The starting design was a helical minibinder of 78 residues that lay against a DinB superfamily protein from a Chloroflexota bacterium, mainly through its first and third helices.

Target sequence: MSMSLLQFFIEQFQRLHADFDAVVEGLTPEQLHWRPSQGTNHIAFVIWHYARTEDNIVQFVLQRAPTVWMDEGWDKRLGLDSKTQGTSMTDEDAAALYLGSVQGFLPYMQKVWRHTEAYLSTLSDADLERLTLIRPQGERTVETILTENMLTHGFSHLGEIWVLRSLQQLQGAPF

Starting design: SYLDLLLRRFRSSSGAPRDDPEFAAIFQRIYERAKRIRNPERLVNIFQAMGGALALYRAGNPEYRRRARELARRAERI

Co-folded model of the target and the binder:
Amino acid sequence: MSMSLLQFFIEQFQRLHADFDAVVEGLTPEQLHWRPSQGTNHIAFVIWHYARTEDNIVQFVLQRAPTVWMDEGWDKRLGLDSKTQGTSMTDEDAAALYLGSVQGFLPYMQKVWRHTEAYLSTLSDADLERLTLIRPQGERTVETILTENMLTHGFSHLGEIWVLRSLQQLQGAPF
Amino acid sequence: SYLDLLLRRFRSSSGAPRDDPEFAAIFQRIYERAKRIRNPERLVNIFQAMGGALALYRAGNPEYRRRARELARRAERI
Repeated sequence: MSMSLLQFFIEQFQRLHADFDAVVEGLTPEQLHWRPSQGTNHIAFVIWHYARTEDNIVQFVLQRAPTVWMDEGWDKRLGLDSKTQGTSMTDEDAAALYLGSVQGFLPYMQKVWRHTEAYLSTLSDADLERLTLIRPQGERTVETILTENMLTHGFSHLGEIWVLRSLQQLQGAPF
Repeated sequence: SYLDLLLRRFRSSSGAPRDDPEFAAIFQRIYERAKRIRNPERLVNIFQAMGGALALYRAGNPEYRRRARELARRAERI
């Protein structure tokens, strides 16, 4: 039995989400906000940026719905700016982002994961071919958005996090 | 076809500096090999390793650039 493209996406997003949860498990706020040098992101920025990106794409771009971030007031709960998600952020602003603890942020992340997986379960293979407008790239199929704007983007950021963990002598990249 | 989209993401996001031909050559070899990989688990591990290598490279100092090349060489063995 060959796997459908939609089943492939569901499995890959489940993997991505589990990996994001795993890479932050047990990190202290100091480890979460540690940077090796100017011009680098800390783990807190990377998880915040990716979770906000997935939230915006799945809710606003693909469904015309409010993001989890705004609908549940996560900006206020975490004391963070309501509008940015890190794209084109200056090094100074990225370095200054303070996310708090993993315990405080993880529930937002996991809510985003649950909403994404629920959305994917409603799709048909035909839905993957639908064109949708996404900035700055323009019109893209849902398939391309799931692949390029989300899966490859997310896995690349996991690689960044594994490097940041390794530079702090934390275990243990799967590569 | 969507594996082709994933592989194009590697190419477009790499931005490997032209002044580091060793890093660029390693990346290109990995990219060409990844086109033939059908196992999603291996592709995901390659994406993660290359994302980490690029992040180290863009940190901008010589020690991290050496580590970026080491990580990229390890990714060739995935």

On binder helix 1, Y2 rested on target L5 and F8, while binder L5, L6 and R9 covered target T147 and T152. Helix 3 ran from target F8 and R15 past F155 to V163, and helix 4 reached target P36 and F175. All structures and binding outcomes here were computed, not measured.

The first step modeled R67→K, in helix 4, and binding appeared unaffected. The arginine had only grazed target L167, and the lysine found no lasting partner, consistent with a position at the edge of the interface. The starting sequence remained the working design.

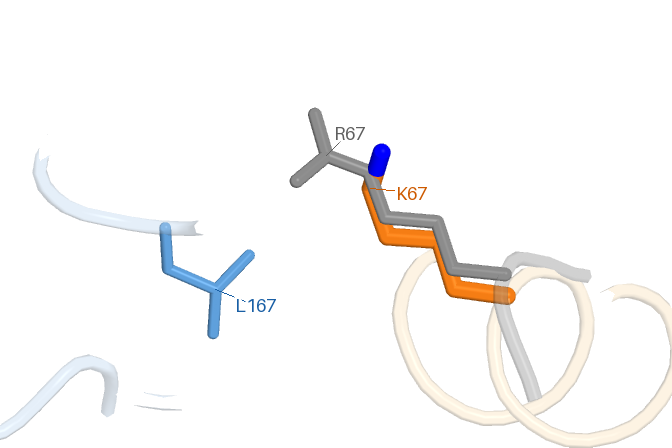
R67→K beside target L167, with the old side chain in gray, the new one in orange and target residues in blue. Dashes in these pictures mark polar contacts in a single prediction; the text follows the consensus of the predictions, so the two can differ.

Predicted affinity improved with Q48→M, in helix 3. The glutamine had lain against target F155, L158 and F175 and hydrogen-bonded to W162. Methionine gave up that bond, kept the other contacts and added target G159. A flexible, nonpolar side chain probably suited this greasy patch better than an amide. The swap was kept.

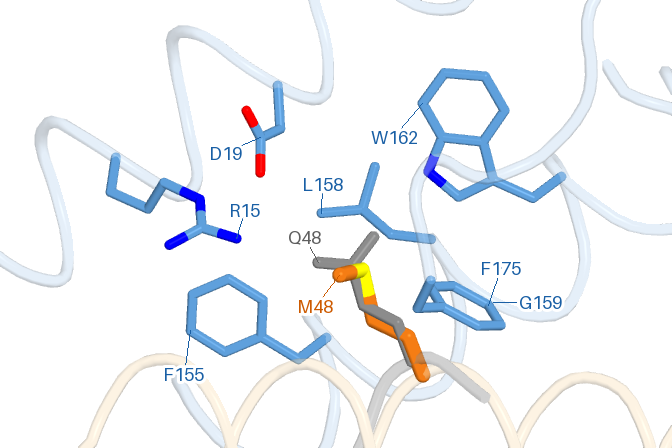
Q48→M among target F155, L158, G159, W162 and F175.

For the binder carrying L56→W, also in helix 3, computed association was disfavored relative to the working design. Leucine had sat against target V163. The tryptophan variant could not be placed reliably on the target, so crowding by the large ring was only a plausible guess. Leucine stayed.

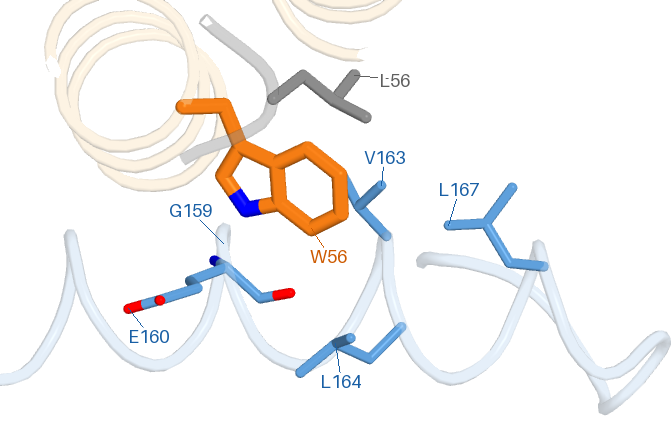
L56→W near target G159, E160, V163, L164 and L167.

The G51→P variant's predicted affinity decreased. Glycine had brushed target S156, G159 and E160, whereas proline leaned on S156 alone. Proline lacks the backbone hydrogen that helical bonding requires, so it may have distorted helix 3 where it ran close to the target. The swap was dropped.

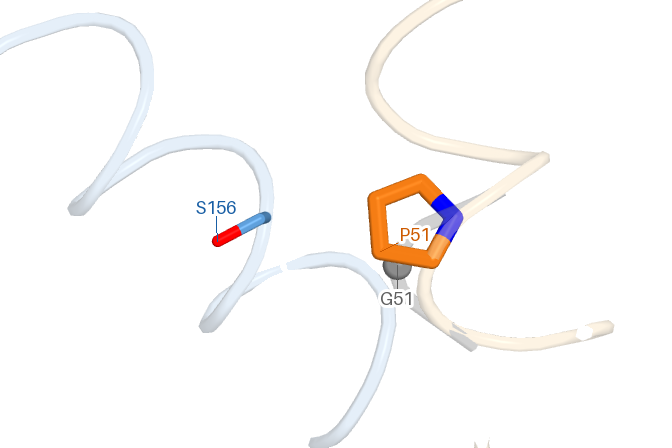
G51→P next to target S156.

All told, the N45→H variant was predicted to bind no differently. The helix 3 asparagine had skimmed target R15 and F175, and histidine settled onto F175. Binder A49 lost its own contact with that ring, while binder R8 gained a hydrogen bond to target T144. These shifts may have canceled, and N45 was retained.

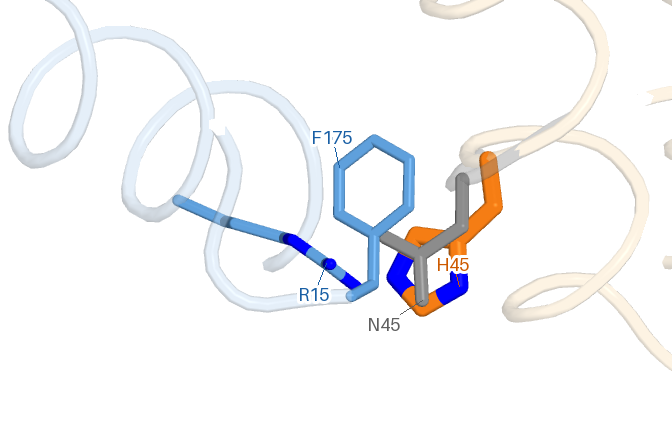
N45→H with target R15 and F175.

When A55→G was modeled, it appeared to impair binding. Alanine's methyl group had rested on target E160, but glycine managed only a glancing contact with target T40. Both the missing methyl and glycine's tendency to loosen a helix could have contributed, and helix 3 kept its alanine.

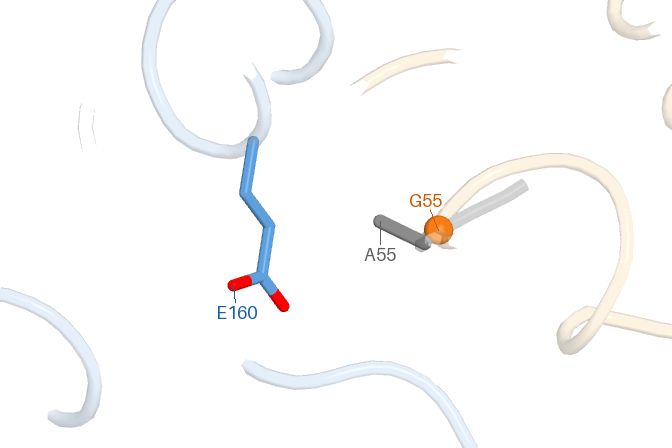
A55→G beside target E160.

Predicted affinity was severely compromised by G52→N. This helix 3 glycine had lightly touched target S156, G159, E160 and V163, and with asparagine no dependable binding arrangement emerged. The helix probably passed too near the target here to admit that side chain. Glycine stayed.

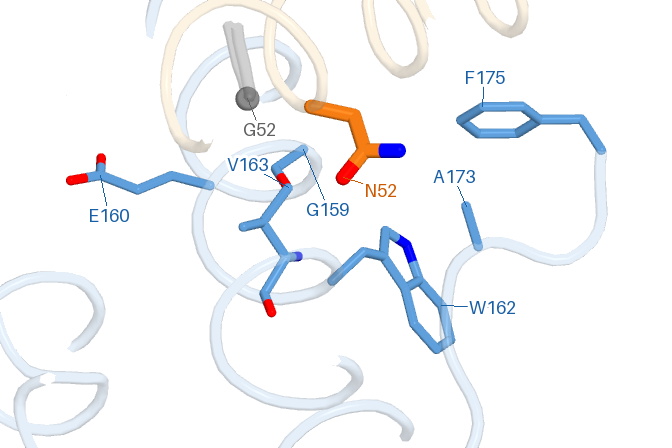
G52→N amid target G159, E160, W162, V163 and F175.

With I78→L, computed association was on par with the working design. Both side chains, at the binder's nonhelical C-terminal end, lay against target F175, suggesting that the ring accepted either branched hydrophobic shape. The swap was not carried forward.

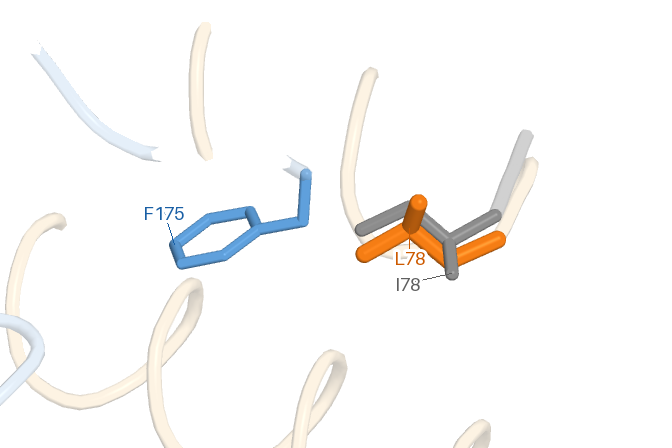
I78→L next to target F175.

The Y2→H variant's predicted affinity increased greatly. Like tyrosine, histidine touched target L5 and F8, but it also met S4 and hydrogen-bonded to the target backbone at M3 and L5. Along helix 1, binder L3, L6 and F10 gained contacts with target F8, L151 and T152, respectively, although binder F47 left target T152 and binder A49 left target F175. The smaller polar ring seemed to fasten the target's N-terminal stretch and seat helix 1 more closely. H2 entered the working design.

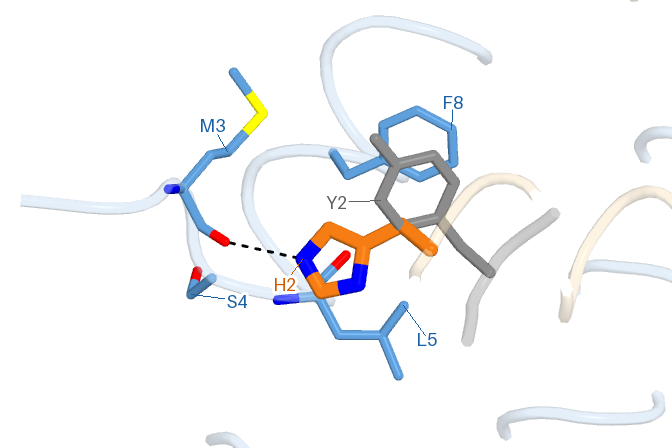
Y2→H alongside target M3, S4, L5 and F8.

Overall, the binder with L5→F in helix 1 was expected to bind about as strongly as before. Its leucine had touched target L5 and E143, while phenylalanine reached target F9, T147, L151 and T152. Binder R9, P40 and F47 gained contacts too, but binder L6 came away from target F8 and L151, and H2 lost its bond to target L5. The ring apparently redistributed the packing without a net gain, and it was not kept.

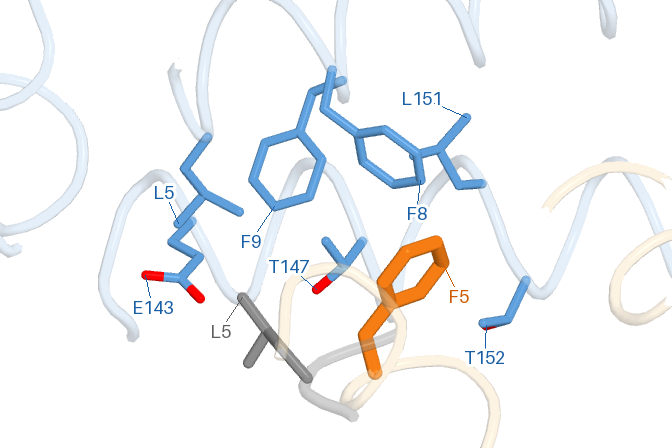
Binder L5→F among target L5, F9, E143, T147, L151 and T152.

Modeling S12→P, in helix 1, indicated sharply impaired binding. Serine had hydrogen-bonded to target E148, whereas proline held no consistent contact. Binder R9 lost its salt bridge to target E143, and binder L3 and L6 lost packing, despite new contacts from binder L5 and R9 to target T147 and T152. Changes this widespread suggested that proline had disturbed the helix itself. Serine stayed.

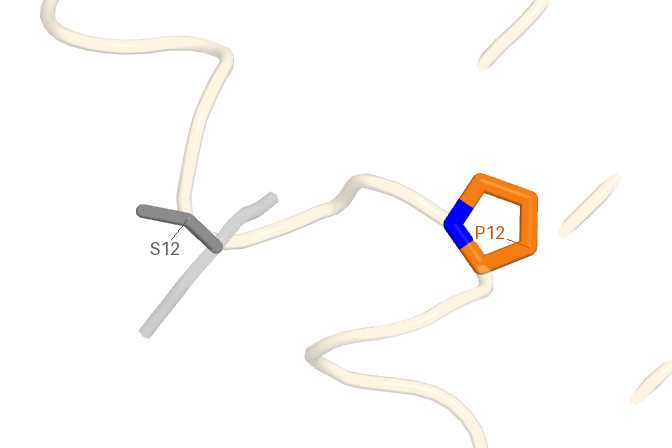
S12→P, with the old binder laid onto the new pose and no target residue near enough to draw.

Predicted affinity improved with P40→I, in helix 3. Proline had made only faint contact with target F8, Q12 and R15, and isoleucine nestled against F8 and Q12. Binder E41 gained a salt bridge to target R15, and binder N45 and F47 met target P174 and F155. Hydrogen bonds from binder H2, S12 and N45 to target L5, E148 and R15, respectively, were lost. Fuller hydrophobic packing and the salt bridge probably outweighed them, and the swap was kept.

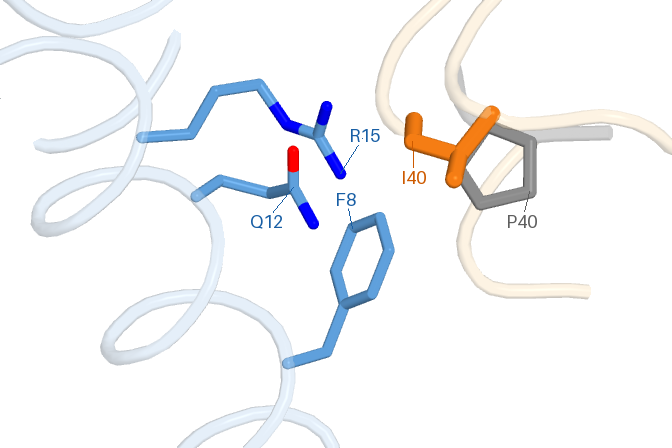
P40→I with target F8, Q12 and R15.

For the binder carrying S12→R, computed association matched that of the working design. Serine by now only grazed target E148. Arginine lay against it without forming a salt bridge, and binder R9 lost its packing against target T144. The swap was not adopted, but its tolerance suggested that proline's earlier cost had come from the backbone more than from losing serine.

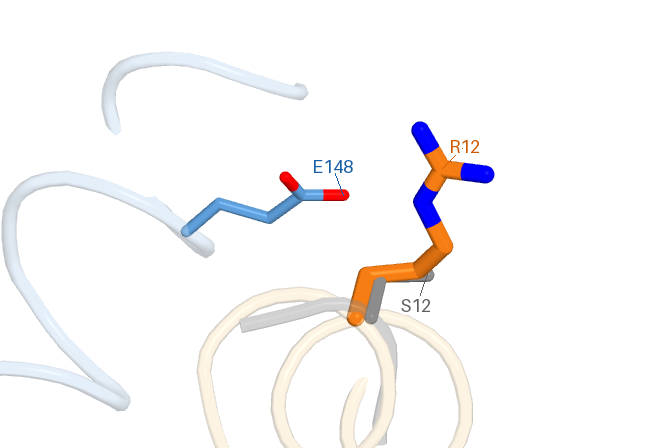
S12→R beside target E148.

The S13→T variant's predicted affinity was maintained. Both residues touched target E148 from helix 1. Threonine lacked serine's hydrogen bond to target T152, but neighboring binder S12 regained one to E148, perhaps an even trade. S13 was retained.

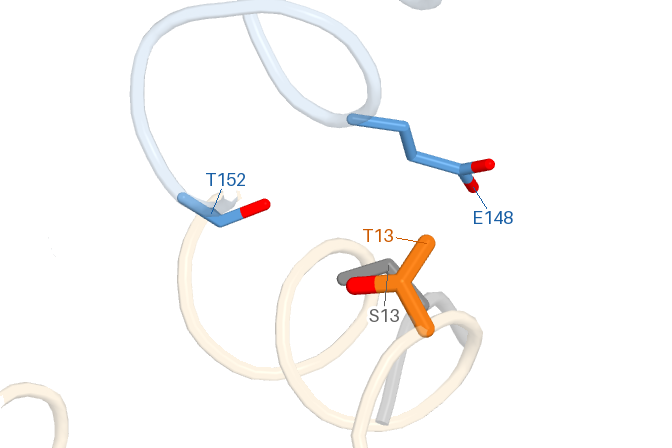
S13→T near target E148 and T152.

All told, the H2→L variant was predicted to bind far more weakly. Leucine still covered target L5 and F8, but lost the contact with S4 and the bond to the M3 backbone. Binder L3, L6 and I40 parted from target F8, L151 and Q12, though binder F47 regained target T152. As with tyrosine, packing alone seemed a poor substitute for histidine's hold on the backbone. Histidine stayed.

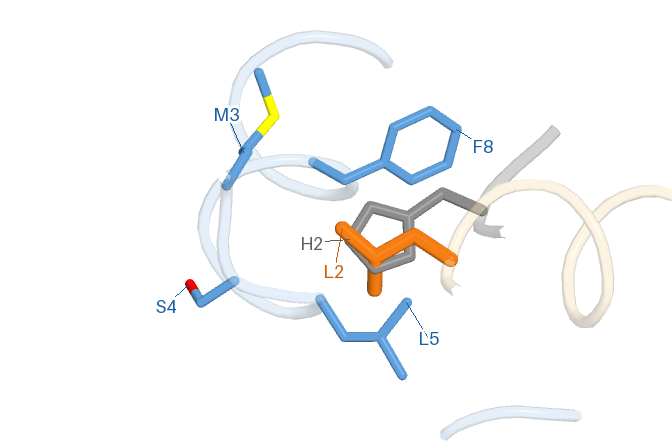
H2→L alongside target M3, S4, L5 and F8.

The best design overall carried Y2→H/P40→I/Q48→M. It was predicted to bind far better than the start, and its interface was modeled with confidence.

Final design: SHLDLLLRRFRSSSGAPRDDPEFAAIFQRIYERAKRIRNIERLVNIFMAMGGALALYRAGNPEYRRRARELARRAERI

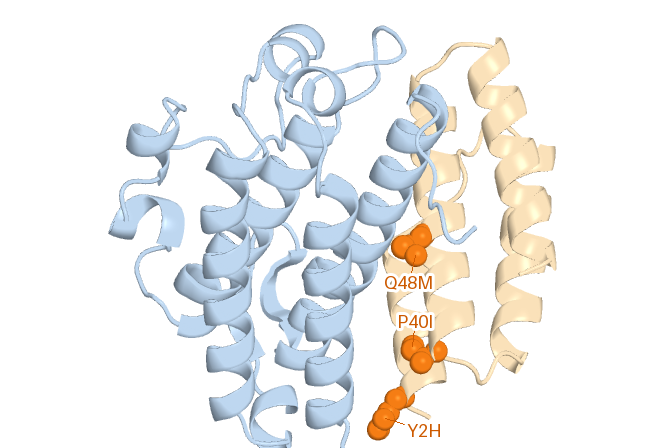
The whole final complex, with the target in pale blue, the binder in pale orange and the side chains from Y2→H/P40→I/Q48→M as orange spheres.

For this target, the predictions favored histidine at binder position 2, where it could bond to the target's N-terminal backbone while touching F8. They also favored nonpolar side chains on helix 3: isoleucine at 40 against target F8 and Q12, and methionine at 48 against target F155, L158 and F175. Hydrophobic binder residues such as L3, L6, F10, V44 and F47 filled out the interface, flanked by salt bridges from binder R9 and E41 to target E143 and R15. Where helix 3 crossed target S156 to V163, the preference was for glycine at 51 and 52, alanine at 55 and leucine at 56.

The swaps tried at binder positions 5, 13, 45, 67 and 78, and arginine at 12, made little computed difference. The predictions argued against proline at helical positions 12 and 51, added bulk like asparagine at 52 or tryptophan at 56, removing the methyl at 55, and giving up the hydrogen bond from position 2 to the target backbone.